Researcher: The target is intraflagellar transport protein 81 homolog, from Strongyloidea.

Target sequence: MSLDSLNFIIQNLNSPPFNCNTSLIAFDLWSPTTLLQQLSDVISWITQTDNVDVTKETPDETALRLLYYLKILKFNPPTDIDDLEEWRSGLVEGAKRSVYPVLFYIFSNVEILKQRAYLAKYLVKVVPFCF

Starting minibinder: MSALERVKQKALDEILEAGEKYGMSFEVMKRHNRLSIAIIKKYGETLSPEELMRLLRRARREFVERFLRERRRQ

In silico complex, binder last:
């Protein structure tokens, strides 16, 4: 990931509502758990859902929840099966290689993703009439 | 993911695509979403996923045509 992309992510993390007050060096030193928690909070923010404490979930629970929302937000994970499994594993580990592309995607598309999440909330709940 | 869930996801994609393509406000996109919801409610149990998707796309074409017609009259 380019330096410009990292600066863009950091600029957004330093803005409301996150106000992380971080830098390139400080951000690089974040623990995997801190980075995963930040991703979870960004996803909750864009989807207008309550924050979830990732330390109180199993890795499987975190994976299911984050992947559900990323599918709604149309994030395109790797298509190759081996790359996909590595990406999923990295996501729940809080690995930069998996988390940074997701943060960049969300922050690059904030307005349309907020709209998408809002519309999805009502469309997903639709139950057809039984006849 | 069920077939109905796949139809819902594709419908959502197409609502947002139409909004971008034709410059629809979010309020117009919400109306489009309500139309799609109504069609899925009414026909989602009786139509195949393919038939349901064709109906949703036909309704979208009519919705877009009305939107463009109304905009020209302003």
């Amino acid at each position: 990931m380019s330096l410009d992309s990292l600066n863009f992510i950091i600029q957004n993390l330093n803005s409301p509502p996150f106000n992380c007050n971080t830098s390139l060096i400080a951000f690089d030193l974040w623990s995997p758990t801190t980075l995963l928690q930040q991703l979870s909070d960004v996803i909750s923010w864009i989807t207008q859902t309550d924050n979830v404490d990732v330390t109180k979930e199993t890795p499987d629970e975190t994976a299911l929840r984050l992947l559900y929302y990323l599918k709604i937000l149309k994030f395109n994970p790797p298509t190759d099966i081996d790359d996909l499994e590595e990406w999923r594993s990295g996501l729940v580990e809080g690995a930069k290689r998996s988390v940074y592309p997701v943060l960049f995607y969300i922050f690059s598309n904030v307005e349309i993703l907020k709209q998408r999440a809002y519309l999805a909330k009502y469309l997903v709940k639709v139950v057809p009439f039984c006849f | 993911m069920s077939a109905l869930e796949r139809v819902k996801q594709k419908a959502l994609d197409e609502i947002l695509e139409a909004g971008e393509k034709y410059g629809m406000s979010f309020e117009v996109m919400k109306r489009h979403n309500r139309l799609s919801i109504a069609i899925i409610k009414k026909y989602g149990e009786t139509l195949s996923p393919e038939e349901l998707m064709r109906l949703l796309r036909r309704a979208r074409r009519e919705f877009v045509e009305r939107f463009l017609r109304e905009r020209r009259r302003q």

Modeller: All structures and binding outcomes here are computed predictions, not laboratory measurements.

Researcher: So if I introduce Leu12Met into the binder, does predicted binding go down?

Modeller: Yes, it drops sharply. Leu12, in the binder's first helix, rests against the target's Arg116, Leu119 and Ala120. Methionine reaches the same residues, so the contacts don't explain the loss. Branched leucine may simply fit better than a flexible chain.

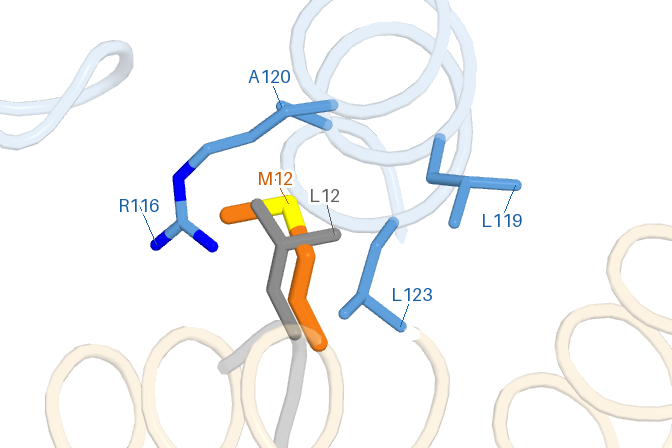
Leu12Met, with the old side chain gray, the new one orange, and target residues Arg116, Leu119, Ala120 and Leu123 blue. In every panel, a dashed line is a polar contact in that particular model; some don't hold up in repeat predictions, and the text doesn't count them.

Researcher: Categorise Phe26Leu: is it predicted to be affinity-enhancing, affinity-reducing or affinity-neutral?

Modeller: Strongly affinity-reducing, as modelled. From the binder's second helix, Phe26 lies against target Gln115, Tyr118 and Leu119, whereas leucine only grazes Gln115. Binder Lys30 gains a hydrogen bond to target Tyr118, but that apparently cannot replace the broad aromatic ring.

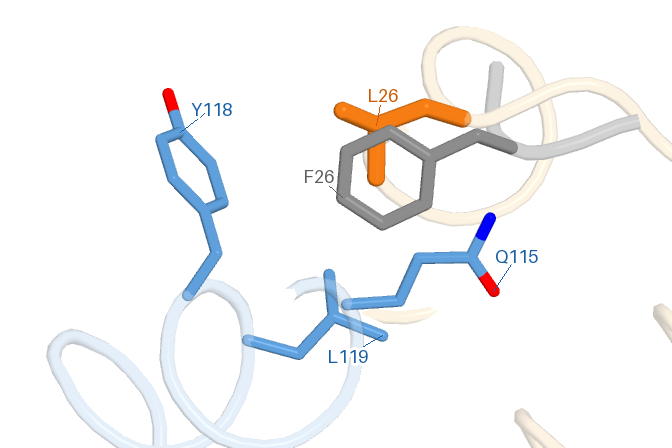
Phe26Leu with target Gln115, Tyr118 and Leu119.

Researcher: Is Leu4Val likely to strengthen binding?

Modeller: No, it is predicted to weaken it. Leu4, early in the first helix, touches target Pro128. Valine makes no lasting target contact, and its shorter reach or poorer helix-forming tendency could be responsible.

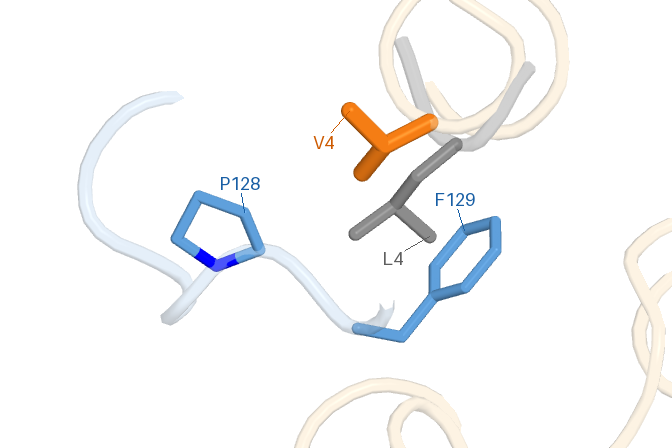
Leu4Val with target Pro128 and Phe129.

Researcher: Claim: the Asn33Ser variant and the running best, still the starting design, bind about equally in the predictions. True or false?

Modeller: False; the variant is predicted to bind far worse. Asn33, in the second helix, sits against target Leu119 and hydrogen-bonds to its backbone. Serine merely brushes Leu119 and Leu123, and is probably too short to make that bond.

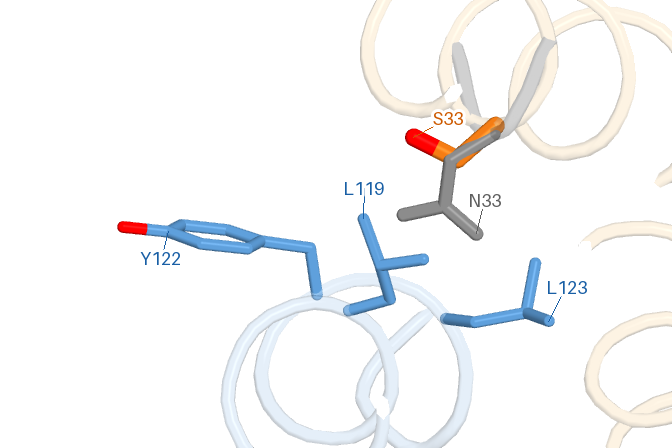
Asn33Ser with target Leu119, Tyr122 and Leu123.

Researcher: If I introduce Tyr43His and Leu55Ala together, does predicted binding go down?

Modeller: No, it goes up, and this becomes the running best. The positions lie in the second and third helices, and neither has a stable target contact before or after. The contacts don't explain the gain, and neither swap can be credited alone.

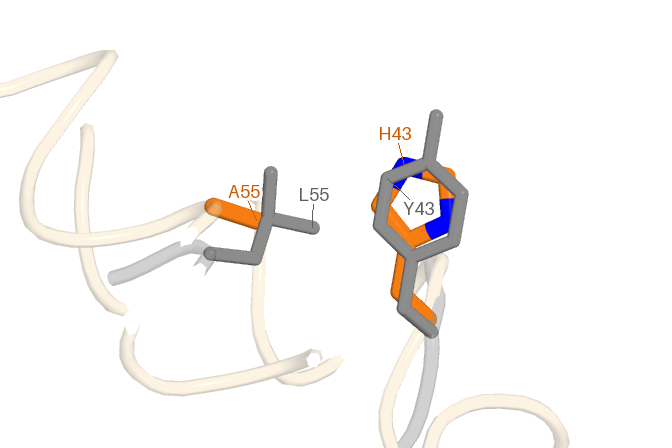
Tyr43His and Leu55Ala, with no target residue near enough to draw.

Researcher: How would you categorise Lys8Glu with Gln9Asp?

Modeller: Strongly affinity-reducing, by prediction. In the first helix, Lys8 lies along target Leu123, Val124 and Val126, hydrogen-bonding to the valines' backbone; glutamate keeps only Leu123. Binder position 9 trades a hydrogen bond to target Arg116 for salt bridges with Lys74 and Arg116. Binder Leu4 and Lys41 also let go of target Pro128 and Phe129, respectively. The losses seem to outweigh the new charge pairs, though the swaps' effects can't be separated.

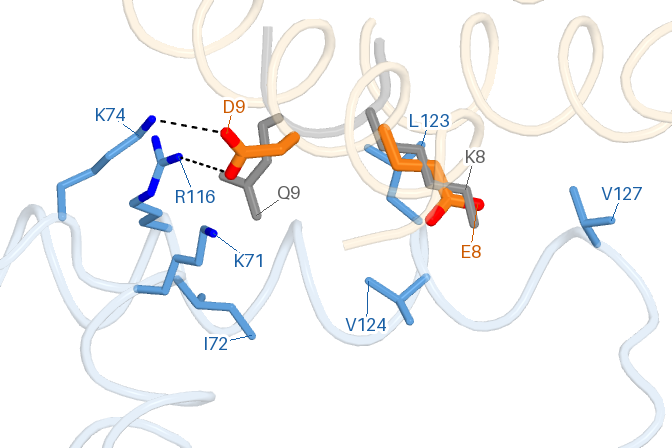
Lys8Glu and Gln9Asp with target residues including Lys74, Arg116, Leu123 and Val124.

Researcher: Is Leu12Gln likely to strengthen binding?

Modeller: No, it is expected to weaken it greatly. Leucine nestles against target Arg116, Leu119 and Ala120, but this variant can't be placed reliably, so its contacts are unknown. A polar amide plausibly suits that largely nonpolar patch poorly.

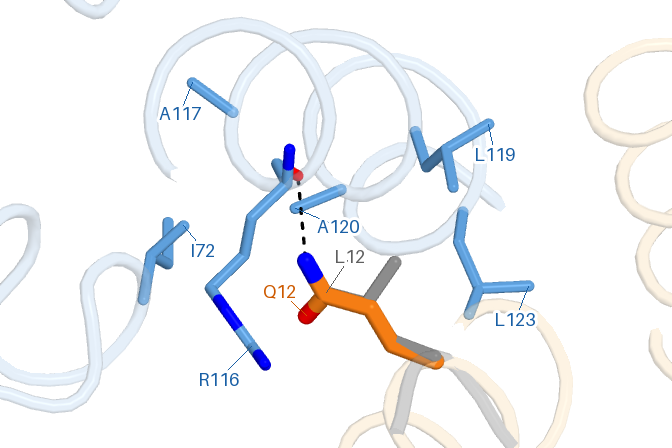
Leu12Gln with target residues including Arg116, Leu119 and Ala120.

Researcher: Claim: Leu12Arg and the running best have about equal predicted affinity. True or false?

Modeller: False; the variant comes out far worse. Again, no trustworthy arrangement emerges, and burying a charge where leucine sits would probably be costly. Taken with methionine and glutamine, this suggests the site wants both leucine's greasiness and its shape.

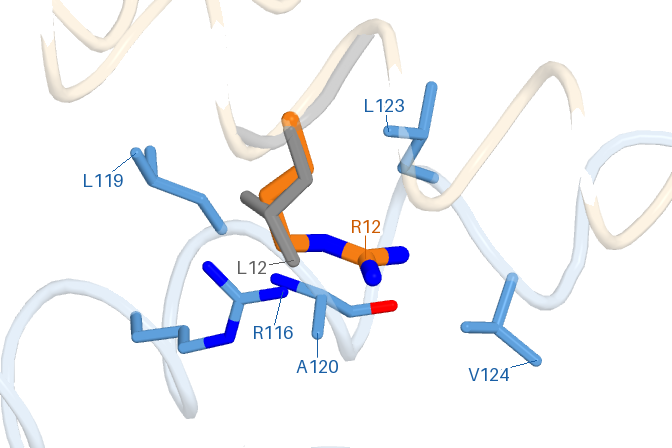
Leu12Arg, overlaid on the earlier design's pose, with target Arg116, Leu119, Ala120, Leu123 and Val124.

Researcher: So if I introduce Lys8Arg, does predicted binding go down?

Modeller: No, it holds steady. Arginine still lies along target Leu123 and Val124, but hydrogen-bonds to the backbone of Leu123 instead of Val124 and Val126. Binder Leu4 loses target Pro128, and binder Ile37 and Ile40 lose target Val126. Either long, positive side chain seems acceptable, and lysine stays.

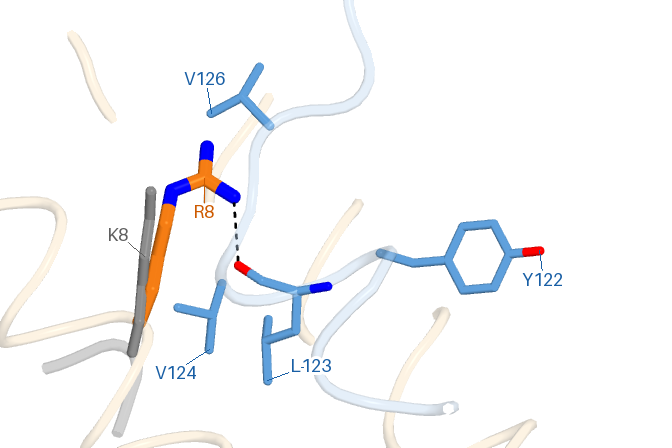
Lys8Arg with target Tyr122, Leu123, Val124 and Val126.

Researcher: Categorise Gln9Trp: enhancing, reducing or neutral?

Modeller: Affinity-enhancing in the prediction, so it joins the running best. Glutamine's hydrogen bond to target Arg116 gives way to contacts with Lys71, Ile72 and Val124. The large ring probably helps by covering nonpolar surface across separate helical stretches of the target.

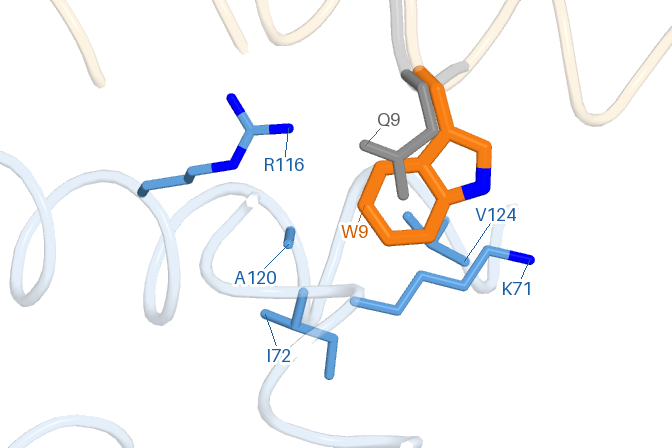
Gln9Trp with target Lys71, Ile72, Arg116, Ala120 and Val124.

Researcher: Is Leu16Trp with Lys42Gln likely to strengthen binding?

Modeller: No, the pair is predicted to be neutral, and neither is kept. Leu16, in the first helix, touches target Arg116 and Leu119; tryptophan adds Ile112 and Gln115. In the second helix, Gln42 reaches target Phe129, where lysine has no regular partner. Binder Trp9 gains target Tyr68, but binder Asp13 loses its salt bridge to target Lys74. Gains and losses may cancel.

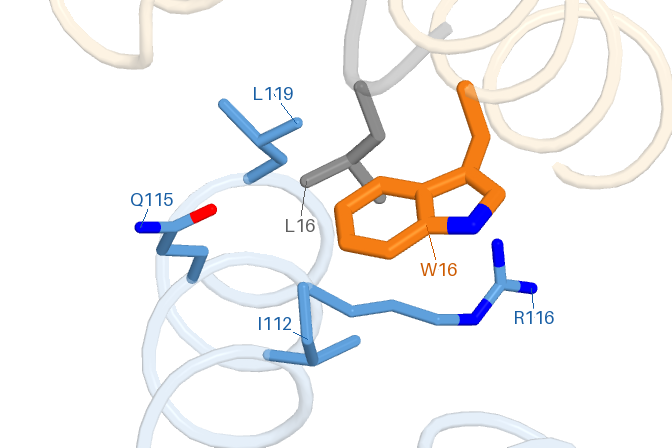
Leu16Trp with target Ile112, Gln115, Arg116 and Leu119.

Researcher: Claim: Ser36Met and the running best are predicted to bind about equally. True or false?

Modeller: True, about equally. At this second-helix position, both side chains only skim target Leu123. The added nonpolar bulk apparently finds little to cover, and serine remains.

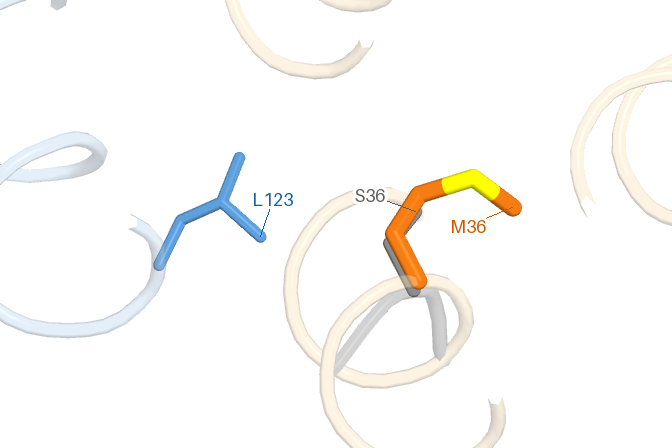
Ser36Met with target Leu123.

Researcher: If I introduce Met29Ile, does predicted binding go down?

Modeller: No, it goes up, and the swap is carried forward. Met29, in the second helix, only grazes target Gln115 and Leu119, while isoleucine settles against Leu119. Binder Trp9 gains target Arg116, Ala120 and Val126, although binder Leu4 loses target Pro128 and binder Lys8 loses its backbone hydrogen bonds. Closer packing around the target's Leu119 helix may be worth more than those contacts.

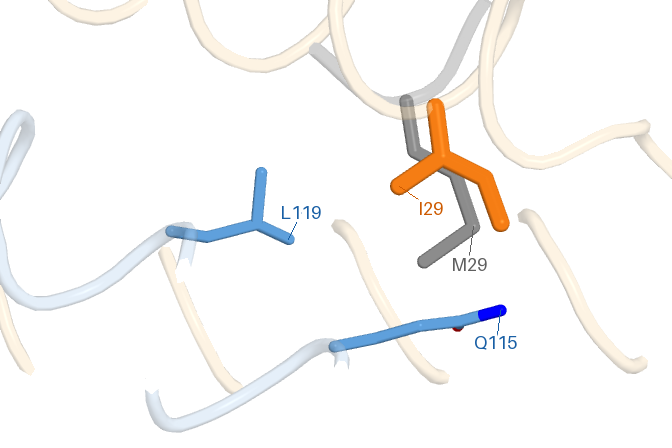
Met29Ile with target Gln115 and Leu119.

Researcher: Which category fits Ala3Ser with Trp9Phe?

Modeller: Affinity-neutral, as computed, so the running best stands. Position 3, in the first helix, has no persistent target contact either way. Phenylalanine keeps target Ile72 and Val124 and picks up Lys71, but gives up Arg116, Ala120 and Val126. Binder Leu4 regains its contact and Lys8 its hydrogen bonds, which may compensate for the smaller ring.

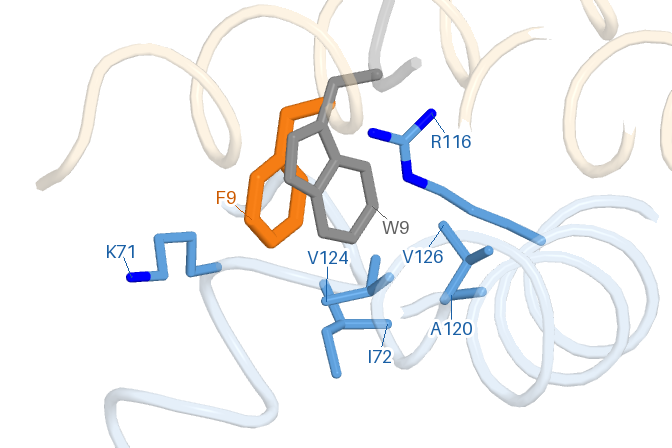
Trp9Phe with target Lys71, Ile72, Arg116, Ala120, Val124 and Val126.

Researcher: Is Glu5Phe likely to strengthen binding?

Modeller: No, modelled binding is much weaker. Glu5, in the first helix, hardly reaches target Val124, while phenylalanine presses against it. Binder Trp9, a helical turn away, gains target Lys71 but loses Arg116, Ala120 and Val126. The rings may compete for space, though the previous variant sheds those same contacts without penalty, so their loss is an incomplete explanation.

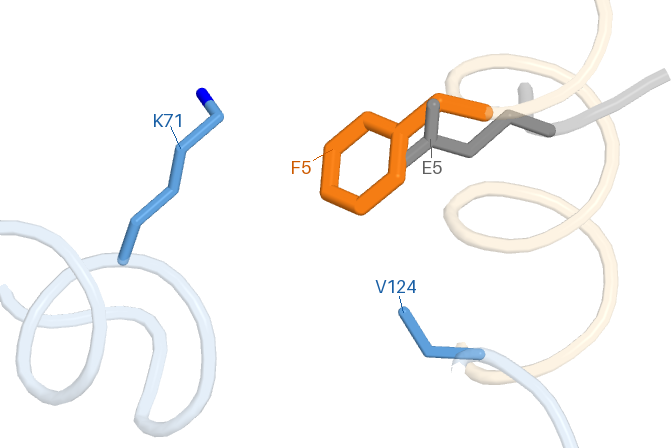
Glu5Phe with target Lys71 and Val124.

Researcher: Claim: Trp9Glu with Arg58Glu matches the running best in predicted binding. True or false?

Modeller: False; it is expected to bind far worse. Glu9 forms a salt bridge with target Lys74 but surrenders all of tryptophan's packing, and binder Leu16 loses target Ile112. Binder Leu4's contact and Lys8's hydrogen bonds return without rescuing it. Position 58, in the third helix, has no consistent target partner either way. Losing the ring is the likelier cause, but the charge reversal could contribute.

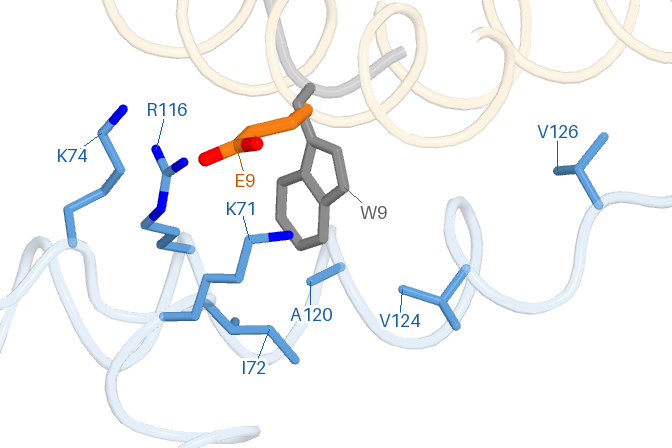
Trp9Glu with target residues including Ile72, Lys74, Arg116 and Val124.

Researcher: Which design is best overall?

Modeller: The one carrying Gln9Trp, Met29Ile, Tyr43His and Leu55Ala. It is predicted to bind far better than the start, with a confidently modelled interface.

Final sequence: MSALERVKWKALDEILEAGEKYGMSFEVIKRHNRLSIAIIKKHGETLSPEELMRALRRARREFVERFLRERRRQ

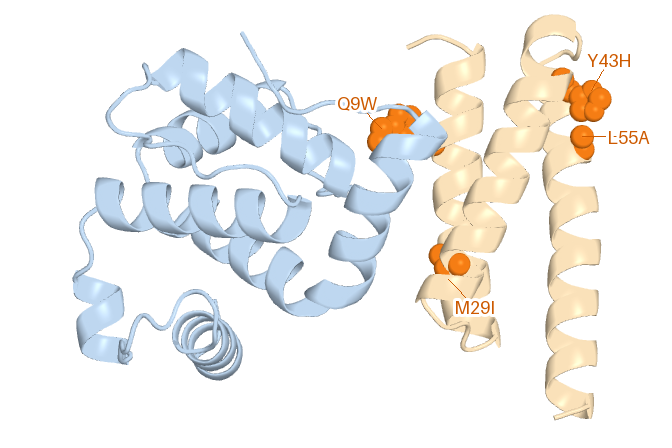
The final complex, with the target pale blue, the binder pale orange, and side chains that differ from the start as orange spheres.

Researcher: What does this target want from a binder?

Modeller: The predictions favor closely fitted nonpolar side chains around the target helix bearing Arg116, Leu119 and Leu123. On the binder, that means leucine at 12, phenylalanine at 26, isoleucine at 29 and an aromatic ring at 9 reaching target Ile72 and Val124. Binder Leu16 and Ile37 extend that surface.

Among polar residues, they favor binder Asn33, bonded to target Leu119's backbone, and lysine or arginine at 8. Binder Asp13 pairs with target Lys74 and Arg116, though no swap tests it directly.

They argue against methionine or polar residues at 12, shorter side chains at 4, 26 or 33, and phenylalanine at 5. Variants with acidic residues at 8 or 9 also fare badly despite new salt bridges, although each involves paired swaps. Extra bulk or extra contacts alone don't ensure better predicted binding.